The target was a DhaL domain-containing protein from a Chloroflexota bacterium.

Target sequence: MDASMTERSPFKELDGNDLKRIFGAGTVWLERNAPFINSLNVFPVPDGDTGTNMLLTMQTAMRQANANHSPNAGEISAAISHGALLGARGNSGVILSQILRGMARGMDKREKIDATLFAEAGQARKN

Starting minibinder sequence: MKSKKEYKEFEKELEKIAKEYIKKVEKQGSKKAKIKIALILFFLPIAKAIYVIFEEVEEKEVKEAFKKLLDFIINI

Predicted structure:
Amino acid sequence: MDASMTERSPFKELDGNDLKRIFGAGTVWLERNAPFINSLNVFPVPDGDTGTNMLLTMQTAMRQANANHSPNAGEISAAISHGALLGARGNSGVILSQILRGMARGMDKREKIDATLFAEAGQARKN
Amino acid sequence: MKSKKEYKEFEKELEKIAKEYIKKVEKQGSKKAKIKIALILFFLPIAKAIYVIFEEVEEKEVKEAFKKLLDFIINI
């Protein structure tokens, strides 16, 4: 059996609007939980307010994504990545923006992407 | 079609994976521990949302992709 016949299932593909829903849900969660993250009793981070900085980073990312009305997954992932880079706050925001950049690079300009999008995160670090 | 019970069971499985990786971060003693834990906690609801949107996706594929991301995060 040829592996190319089983590589993609249409049930595993996201478009740009799905990406907005997914990362939007994450941003809402972060809005509600940033104070909790800020209060975590672990070694301090150099940039101070880890949860707040991640939230500010994602708010800019989602502002860019929501302004882009394309259904193309690659275009929306690029908008998320660009917004996260523009809005990156502190060490936590910079690291988050690099993860999002890796994901966007793996999506390139594809109209739809599969559910394994997380696996592409490491690509940004190789640049 | 997945049932409400199956969605809840899978969400608990993702939560267990996140907790396991948070424990790994705590054992590392890294200066970046708080950032790593915050990232794990942030990407957990994203993984849950992917599962909800992809009603026909295989649970195993979502779990393995999530683990790959968490492996990347803890090694930052």
């Amino acid at each position: 059996m040829d592996a190319s016949m089983t590589e993609r299932s249409p049930f595993k593909e996201l478009d740009g609007n799905d990406l907005k829903r997914i990362f939007g849900a994450g941003t809402v969660w972060l809005e509600r939980n940033a104070p909790f993250i800020n209060s975590l009793n672990v070694f301090p981070v150099p940039d101070g307010d880890t949860g707040t900085n991640m939230l500010l980073t994602m708010q800019t990312a989602m502002r860019q994504a929501n302004a882009n009305h394309s259904p193309n997954a690659g275009e929306i992932s690029a908008a998320i990545s660009h917004g996260a880079l523009l809005g990156a706050r502190g060490n936590s925001g910079v690291i988050l923006s690099q993860i999002l950049r890796g994901m966007a690079r793996g999506m390139d300009k594809r109209e739809k992407i599969d559910a394994t999008l997380f696996a592409e995160a490491g690509q940004a670090r190789k640049n | 079609m997945k049932s409400k019970k199956e969605y809840k069971e899978f969400e608990k499985e993702l939560e267990k994976i996140a907790k396991e990786y948070i424990k790994k971060v705590e054992k590392q003693g890294s200066k970046k521990a708080k950032i790593k834990i915050a990232l794990i906690l942030f990407f957990l609801p994203i993984a849950k949302a992917i599962y909800v949107i992809f009603e026909e996706v295989e649970e195993k594929e979502v779990k393995e992709a999530f683990k790959k991301l968490l492996d990347f995060i803890i090694n930052i």

Every structure and outcome here was a prediction about the interface, and none was checked by experiment.

## Trial 1: K31Q, A38M, A49Q, F54A

Let's begin with the binder changes K31Q, A38M, A49Q and F54A. K31 grazed target P44, while on helix 2, A38 met target I37 and M54, and A49 met target I22. Loop residue F54 lay across target residues F11 to L14 and A115.

The variant ranked lower than the starting design, which remained the running best. A54 kept only target K12, and M38 added target T50. Enlarging the buried-looking alanines may have crowded the interface, but no change was tested alone.

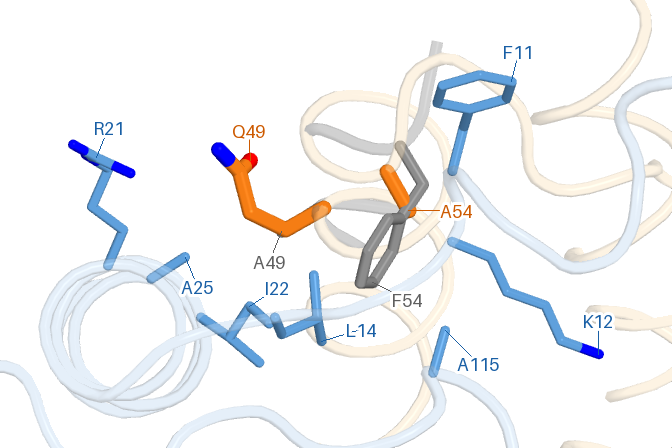
F54A and A49Q, with old side chains in gray, new ones in orange, and target residues including F11, K12 and I22 in blue. In every panel, a dashed line is a polar contact in that particular model; some don't hold up in repeat predictions, and the text doesn't count them.

## Trial 2: L44Q, F54D, V57I

Position 54 changed again, now as F54D, alongside L44Q and V57I. In contrast to the well-connected F54, L44 on helix 2 had no lasting partner, and loop residue V57 only brushed target A115.

This design came out ahead in the prediction and became the running best. D54 touched only target K12, which lost its salt bridge to binder E61, and Q44 and I57 added nothing. The contacts did not explain the gain, although an aspartate plausibly suited a spot beside a lysine.

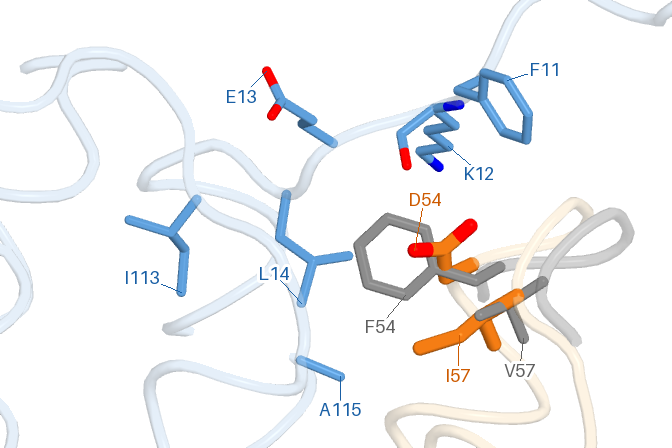
F54D and V57I near target F11, K12 and A115.

## Trial 3: L41Q, A49I, A65Y, I73W

Next came L41Q and A49I on helix 2, with A65Y and I73W on helix 3. The old residues touched target W29, I22, F118 and, faintly, I99, respectively.

The result underperformed badly in silico. Q41 kept its partner, I49 added target A25, Y65 moved to target A119, and W73 settled against target I99. Notice that binder L39 and F43 both lost target L96. The added bulk may have pried helix 2 from its hydrophobic seat.

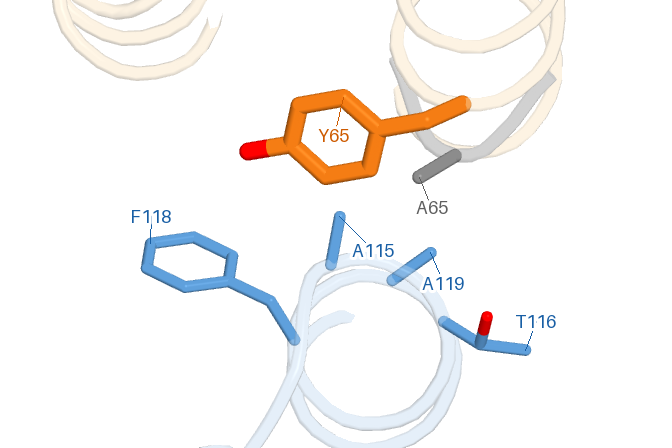
A65Y beside target A115, T116, F118 and A119.

## Trial 4: K31N, A38K, D54N, A65N

This trial combined K31N, A38K, D54N and A65N. In the loops, K31 skimmed target P44 and D54 rested on target K12. A38 sat against target I37 and M54, and A65 against target F118.

The design ranked far lower than the running best. K38 hydrogen-bonded to the backbone of target D49, and N54 to that of target E13, but binder K34 lost its bonds to the target backbone at N38 and L40. A long, charged side chain probably fitted poorly in the small space at position 38.

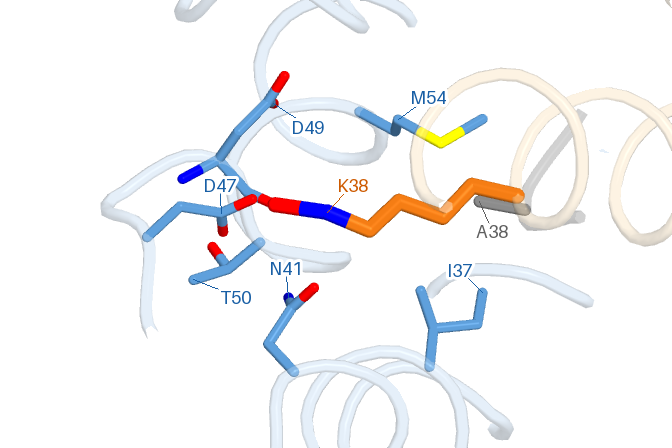
A38K among target I37, D49, T50 and M54.

## Trial 5: F42Y, F43R, I53M, A65R

Now consider F42Y, F43R, I53M and A65R. F42 nestled among target G26, L30, M54, M58 and L96, and F43 against target L96, I99 and M103. I53 touched target D18, R21 and I22, while A65 touched target F118.

In the prediction, this one fell far behind. Y42 lost target M58 and L96, and R43 exchanged its former partners for target F118. R65 formed hydrogen bonds with target A115 and T116, but these likely could not repay the cost of putting polar groups into a greasy patch.

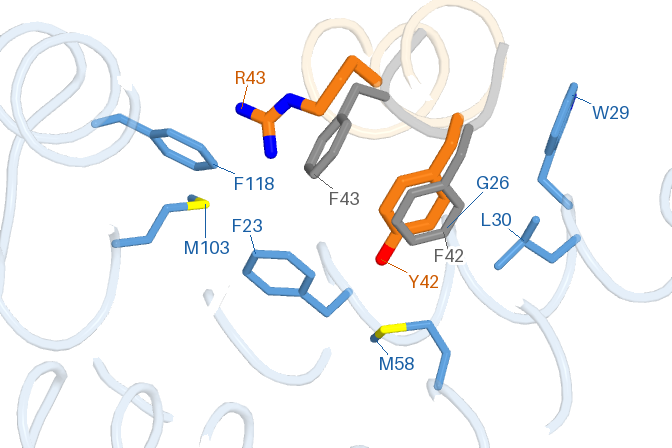
F42Y and F43R with target L30, M58, M103 and F118.

## Trial 6: I35T, P45G, I46M, A65I

Helix 2 received I35T, P45G and I46M, and helix 3 received A65I. Beforehand, I35 contacted target N91, S92 and I95, and P45 leaned on target W29. I46 met target I22 and F23, and A65 met target F118.

The variant outperformed the running best in silico, and all four changes were carried forward. M46 extended to target F118, I65 covered target A115 and T116, and T35 kept target S92 and I95. Flexible methionine may have filled the hydrophobic hollow better, and removing proline may have relaxed the helix, though the credit could not be divided.

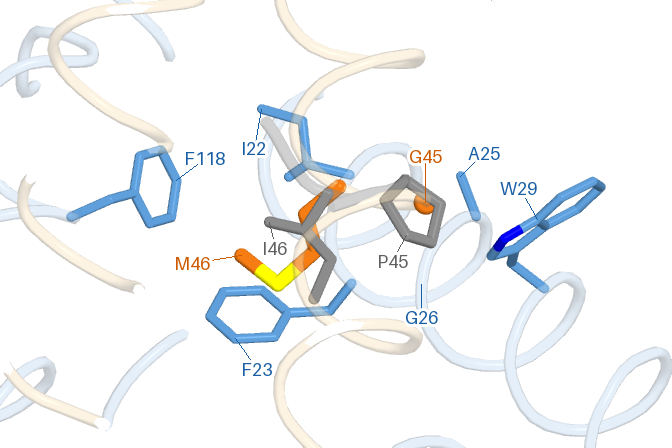
I46M and P45G facing target I22, F23, W29 and F118.

## Trial 7: Q44W, I53Q, I76Y

The changes here were Q44W, I53Q and I76Y. By now Q44 was hydrogen-bonded to target W29, and I53 lay among target K12, D18, R21 and I22. Terminal I76 only grazed target I95.

The design ranked lower. Y76 gained a hydrogen bond to target Q98, but W44 touched target W29 without the earlier bond, and Q53 lost target D18. That missing bond, or weaker nonpolar contact at position 53, may have outweighed the gain.

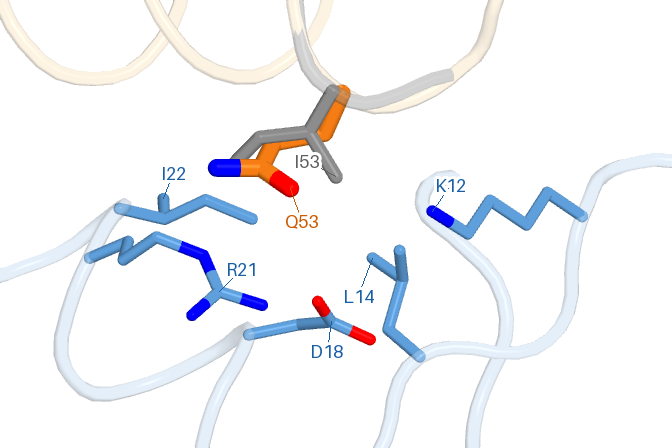
I53Q near target K12, D18, R21 and I22.

## Trial 8: M46K, I53S, F72E

With M46K, I53S and F72E, three hydrophobic residues became polar. M46 had contacted target I22, F23 and F118, I53 the patch around target R21, and F72 target I99 and G122.

This variant underperformed by a wide margin in silico. The binder shifted on the target, K46 kept only target F23, and S53 and E72 made just glancing contact. The likely trouble was that charged groups gave up water and found no compensating partners on these nonpolar surfaces.

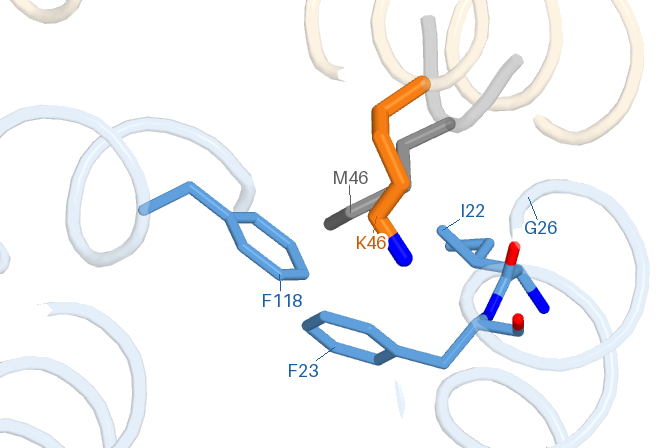
M46K with target I22, F23, G26 and F118.

## Trial 9: K32I, L39M, K48M

Then came K32I, L39M and K48M. Loop residue K32 rested on target I95, L39 met target M54, L96 and I99, and K48 brushed target W29.

The prediction was about level, so the running best stayed. I32 kept its partner, M39 traded target L96 for I95, and M48 had no stable contact. Methionine seemed a fair substitute for leucine, being similarly sized and nonpolar.

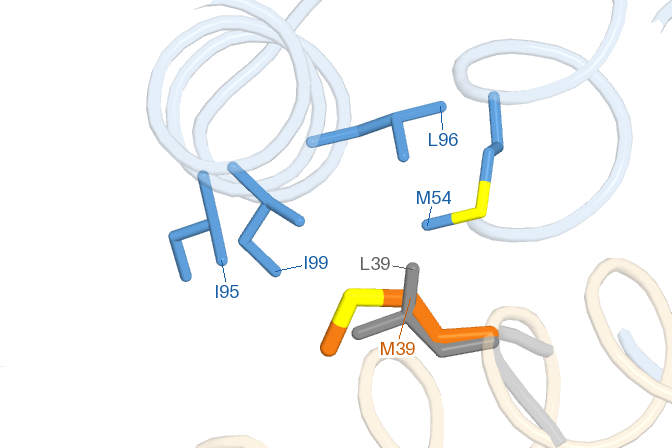
L39M among target M54, I95, L96 and I99.

## Trial 10: A33T, L41K, F43I, F72L

This trial brought A33T, L41K, F43I and F72L. A33 touched target V42, and L41 lay along target N33, F36 and I37. F43 met target M103, and F72 met target I99 and G122.

It ranked about the same and was not kept. K41 contacted target W29, N33 and I37, perhaps using its carbon chain while leaving the charge in water. I43 lost steady contact and L72 let go of target I99, suggesting that neither aromatic ring was essential.

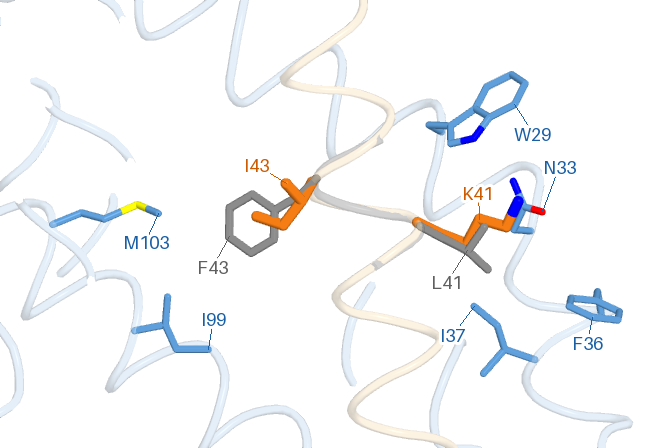
L41K and F43I with target W29, N33, I37 and M103.

## Trial 11: G45V, M46Y, I53H

G45V, M46Y and I53H all fell on helix 2. G45 lightly touched target A25, G26 and W29. M46 lay against target I22, F23 and F118, and I53 against target K12, D18, R21 and I22.

The design came out far behind in the prediction. V45 pressed on target W29 and Y46 added target M103, while H53 lost target K12 and D18. Farther along, binder K32, A33 and I37 lost or changed partners, so the larger side chains may have tilted the helix.

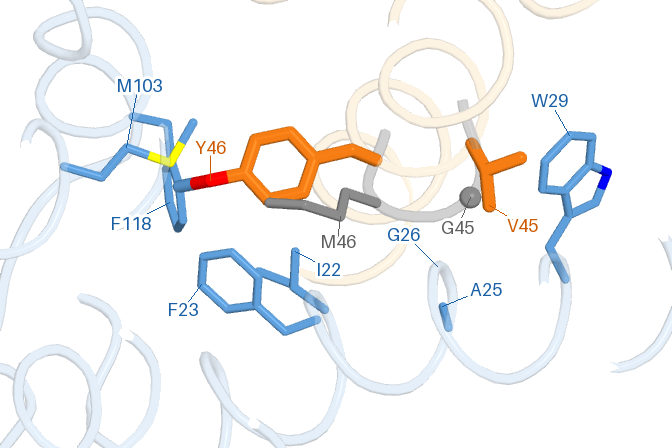
M46Y and G45V near target F23, W29, M103 and F118.

## Trial 12: S3N, K34I, Q44A

Next were S3N, K34I and Q44A. S3 had no regular partner. K34 hydrogen-bonded to the target backbone at N38, L40 and D47, and Q44 to target W29.

In silico it was roughly a tie, leaving the running best in place. Those hydrogen bonds vanished, yet I34 still lay against target L40, V42 and T50, and binder E11, E15 and K48 joined A44 around target W29. Such contacts may have made up for the missing bonds.

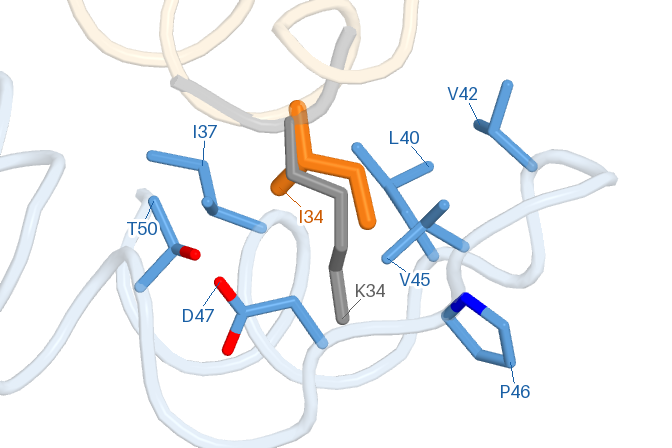
K34I beside target L40, V42, D47 and T50.

## Trial 13: L39F, I53E, D54W, I57M

Here the binder took L39F, I53E, D54W and I57M. L39 had touched target M54, L96 and I99, and I53 the patch around target R21 and I22. D54 had bonded to the backbone of target K12, and I57 had rested on target F11.

The combination ranked lower. E53 gained a salt bridge to target R21 but lost its other contacts, while W54 spread over target L14, D18 and I22. F39 added target I95 as binder F42 and F43 lost hydrophobic partners. Either the charge at 53 or crowding by the new rings could have been responsible.

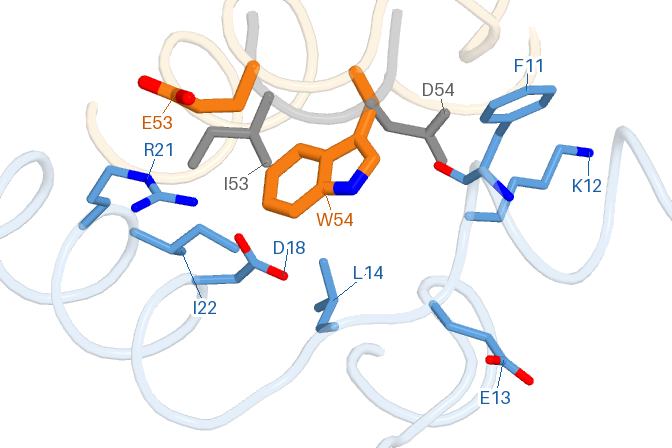
D54W and I53E with target L14, D18, R21 and I22.

## Trial 14: I37F, F43W, I53E

I53E returned, this time with I37F and F43W. Binder I37 had contacted target L40, F43 target M103, and I53 target K12, D18, R21 and I22.

The variant underperformed in silico. Both new rings reached additional target residues, and E53 again paired with target R21. However, it lost target I22 and sat near the negative target D18, so repulsion may have offset the salt bridge.

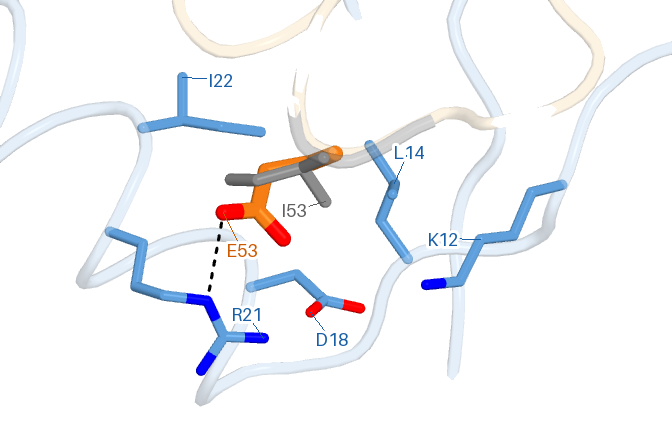
I53E among target K12, D18, R21 and I22.

## Trial 15: K34F, Q44I, M46L

Now take K34F, Q44I and M46L. K34 had hydrogen-bonded to the target backbone, Q44 to target W29, and M46 had touched target I22, F23 and F118.

This design came out behind in the prediction. L46 kept the same partners, F34 met target I37, V42, P46 and T50, and binder F42 lost target L96. The hydrogen bonds disappeared too, but trial 12 had tolerated that, so side-chain size or shape seemed the likelier cause.

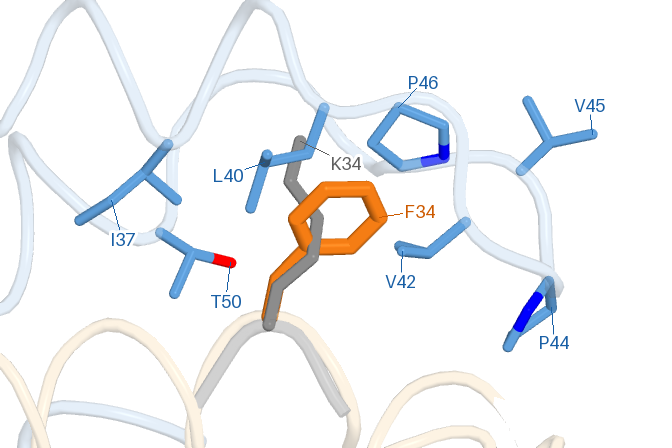
K34F near target I37, V42, P46 and T50.

## Trial 16: L41V, F43M, I57S, E61G

The changes were L41V, F43M, I57S and E61G. L41 had met target N33, F36 and I37, and F43 target M103. Both I57 and E61 had touched target F11.

The ranking was essentially unchanged, and the running best stood. V41 swapped target F36 for W29, M43 and S57 kept their partners, and G61 just grazed target F11. These positions appeared to tolerate smaller side chains.

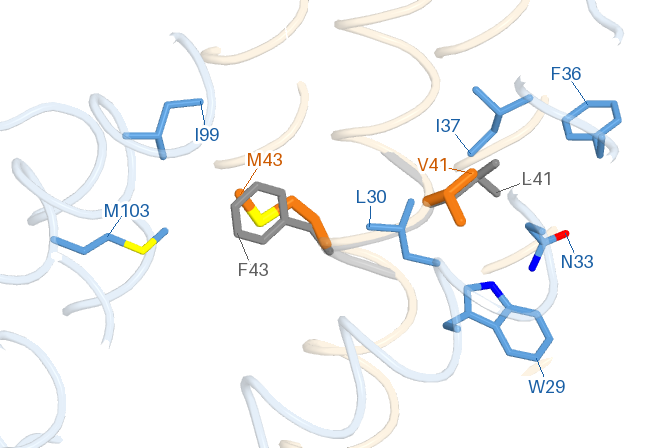
L41V and F43M with target W29, N33, I37 and M103.

## The overall best design

The design from trial 6 was the overall best, carrying I35T, L44Q, P45G, I46M, F54D, V57I and A65I. It ranked far higher than the start, and its interface was predicted with confidence.

Final sequence: MKSKKEYKEFEKELEKIAKEYIKKVEKQGSKKAKTKIALILFFQGMAKAIYVIDEEIEEKEVKEIFKKLLDFIINI

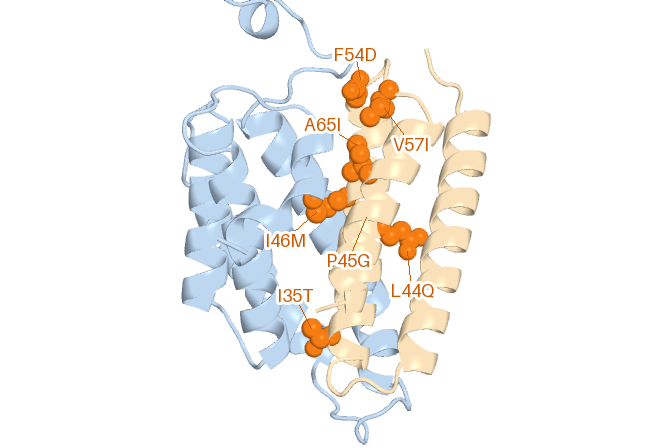
The whole final complex, with the target in pale blue, the binder in pale orange, and side chains that differ from the start as orange spheres.

## What the predictions favored

So what did this target want? The predictions favored a closely fitting hydrophobic face on binder helix 2. Leucine or methionine at 39 and phenylalanine at 42 covered the region around target L96, while M46, I50 and I53 gathered around target I22. On helix 3, nonpolar I65, L69 and F72 extended that face from target A115 to G122.

The best design kept small side chains at binder positions 38, 45 and 49, and an aspartate at 54 beside target K12. Binder K34 and Q44 supplied hydrogen bonds, though isoleucine and alanine there ranked about as well. Position 41 accepted lysine or valine, and 43 accepted isoleucine or methionine.

Because changes always came in groups, each preference remained an inference. Still, the predictions argued against enlarging positions 38, 45 and 49, placing an aromatic ring at 46, replacing I53, or bringing polar or charged groups into positions 42, 43, 46, 65 and 72, even when a new hydrogen bond or salt bridge came with the change.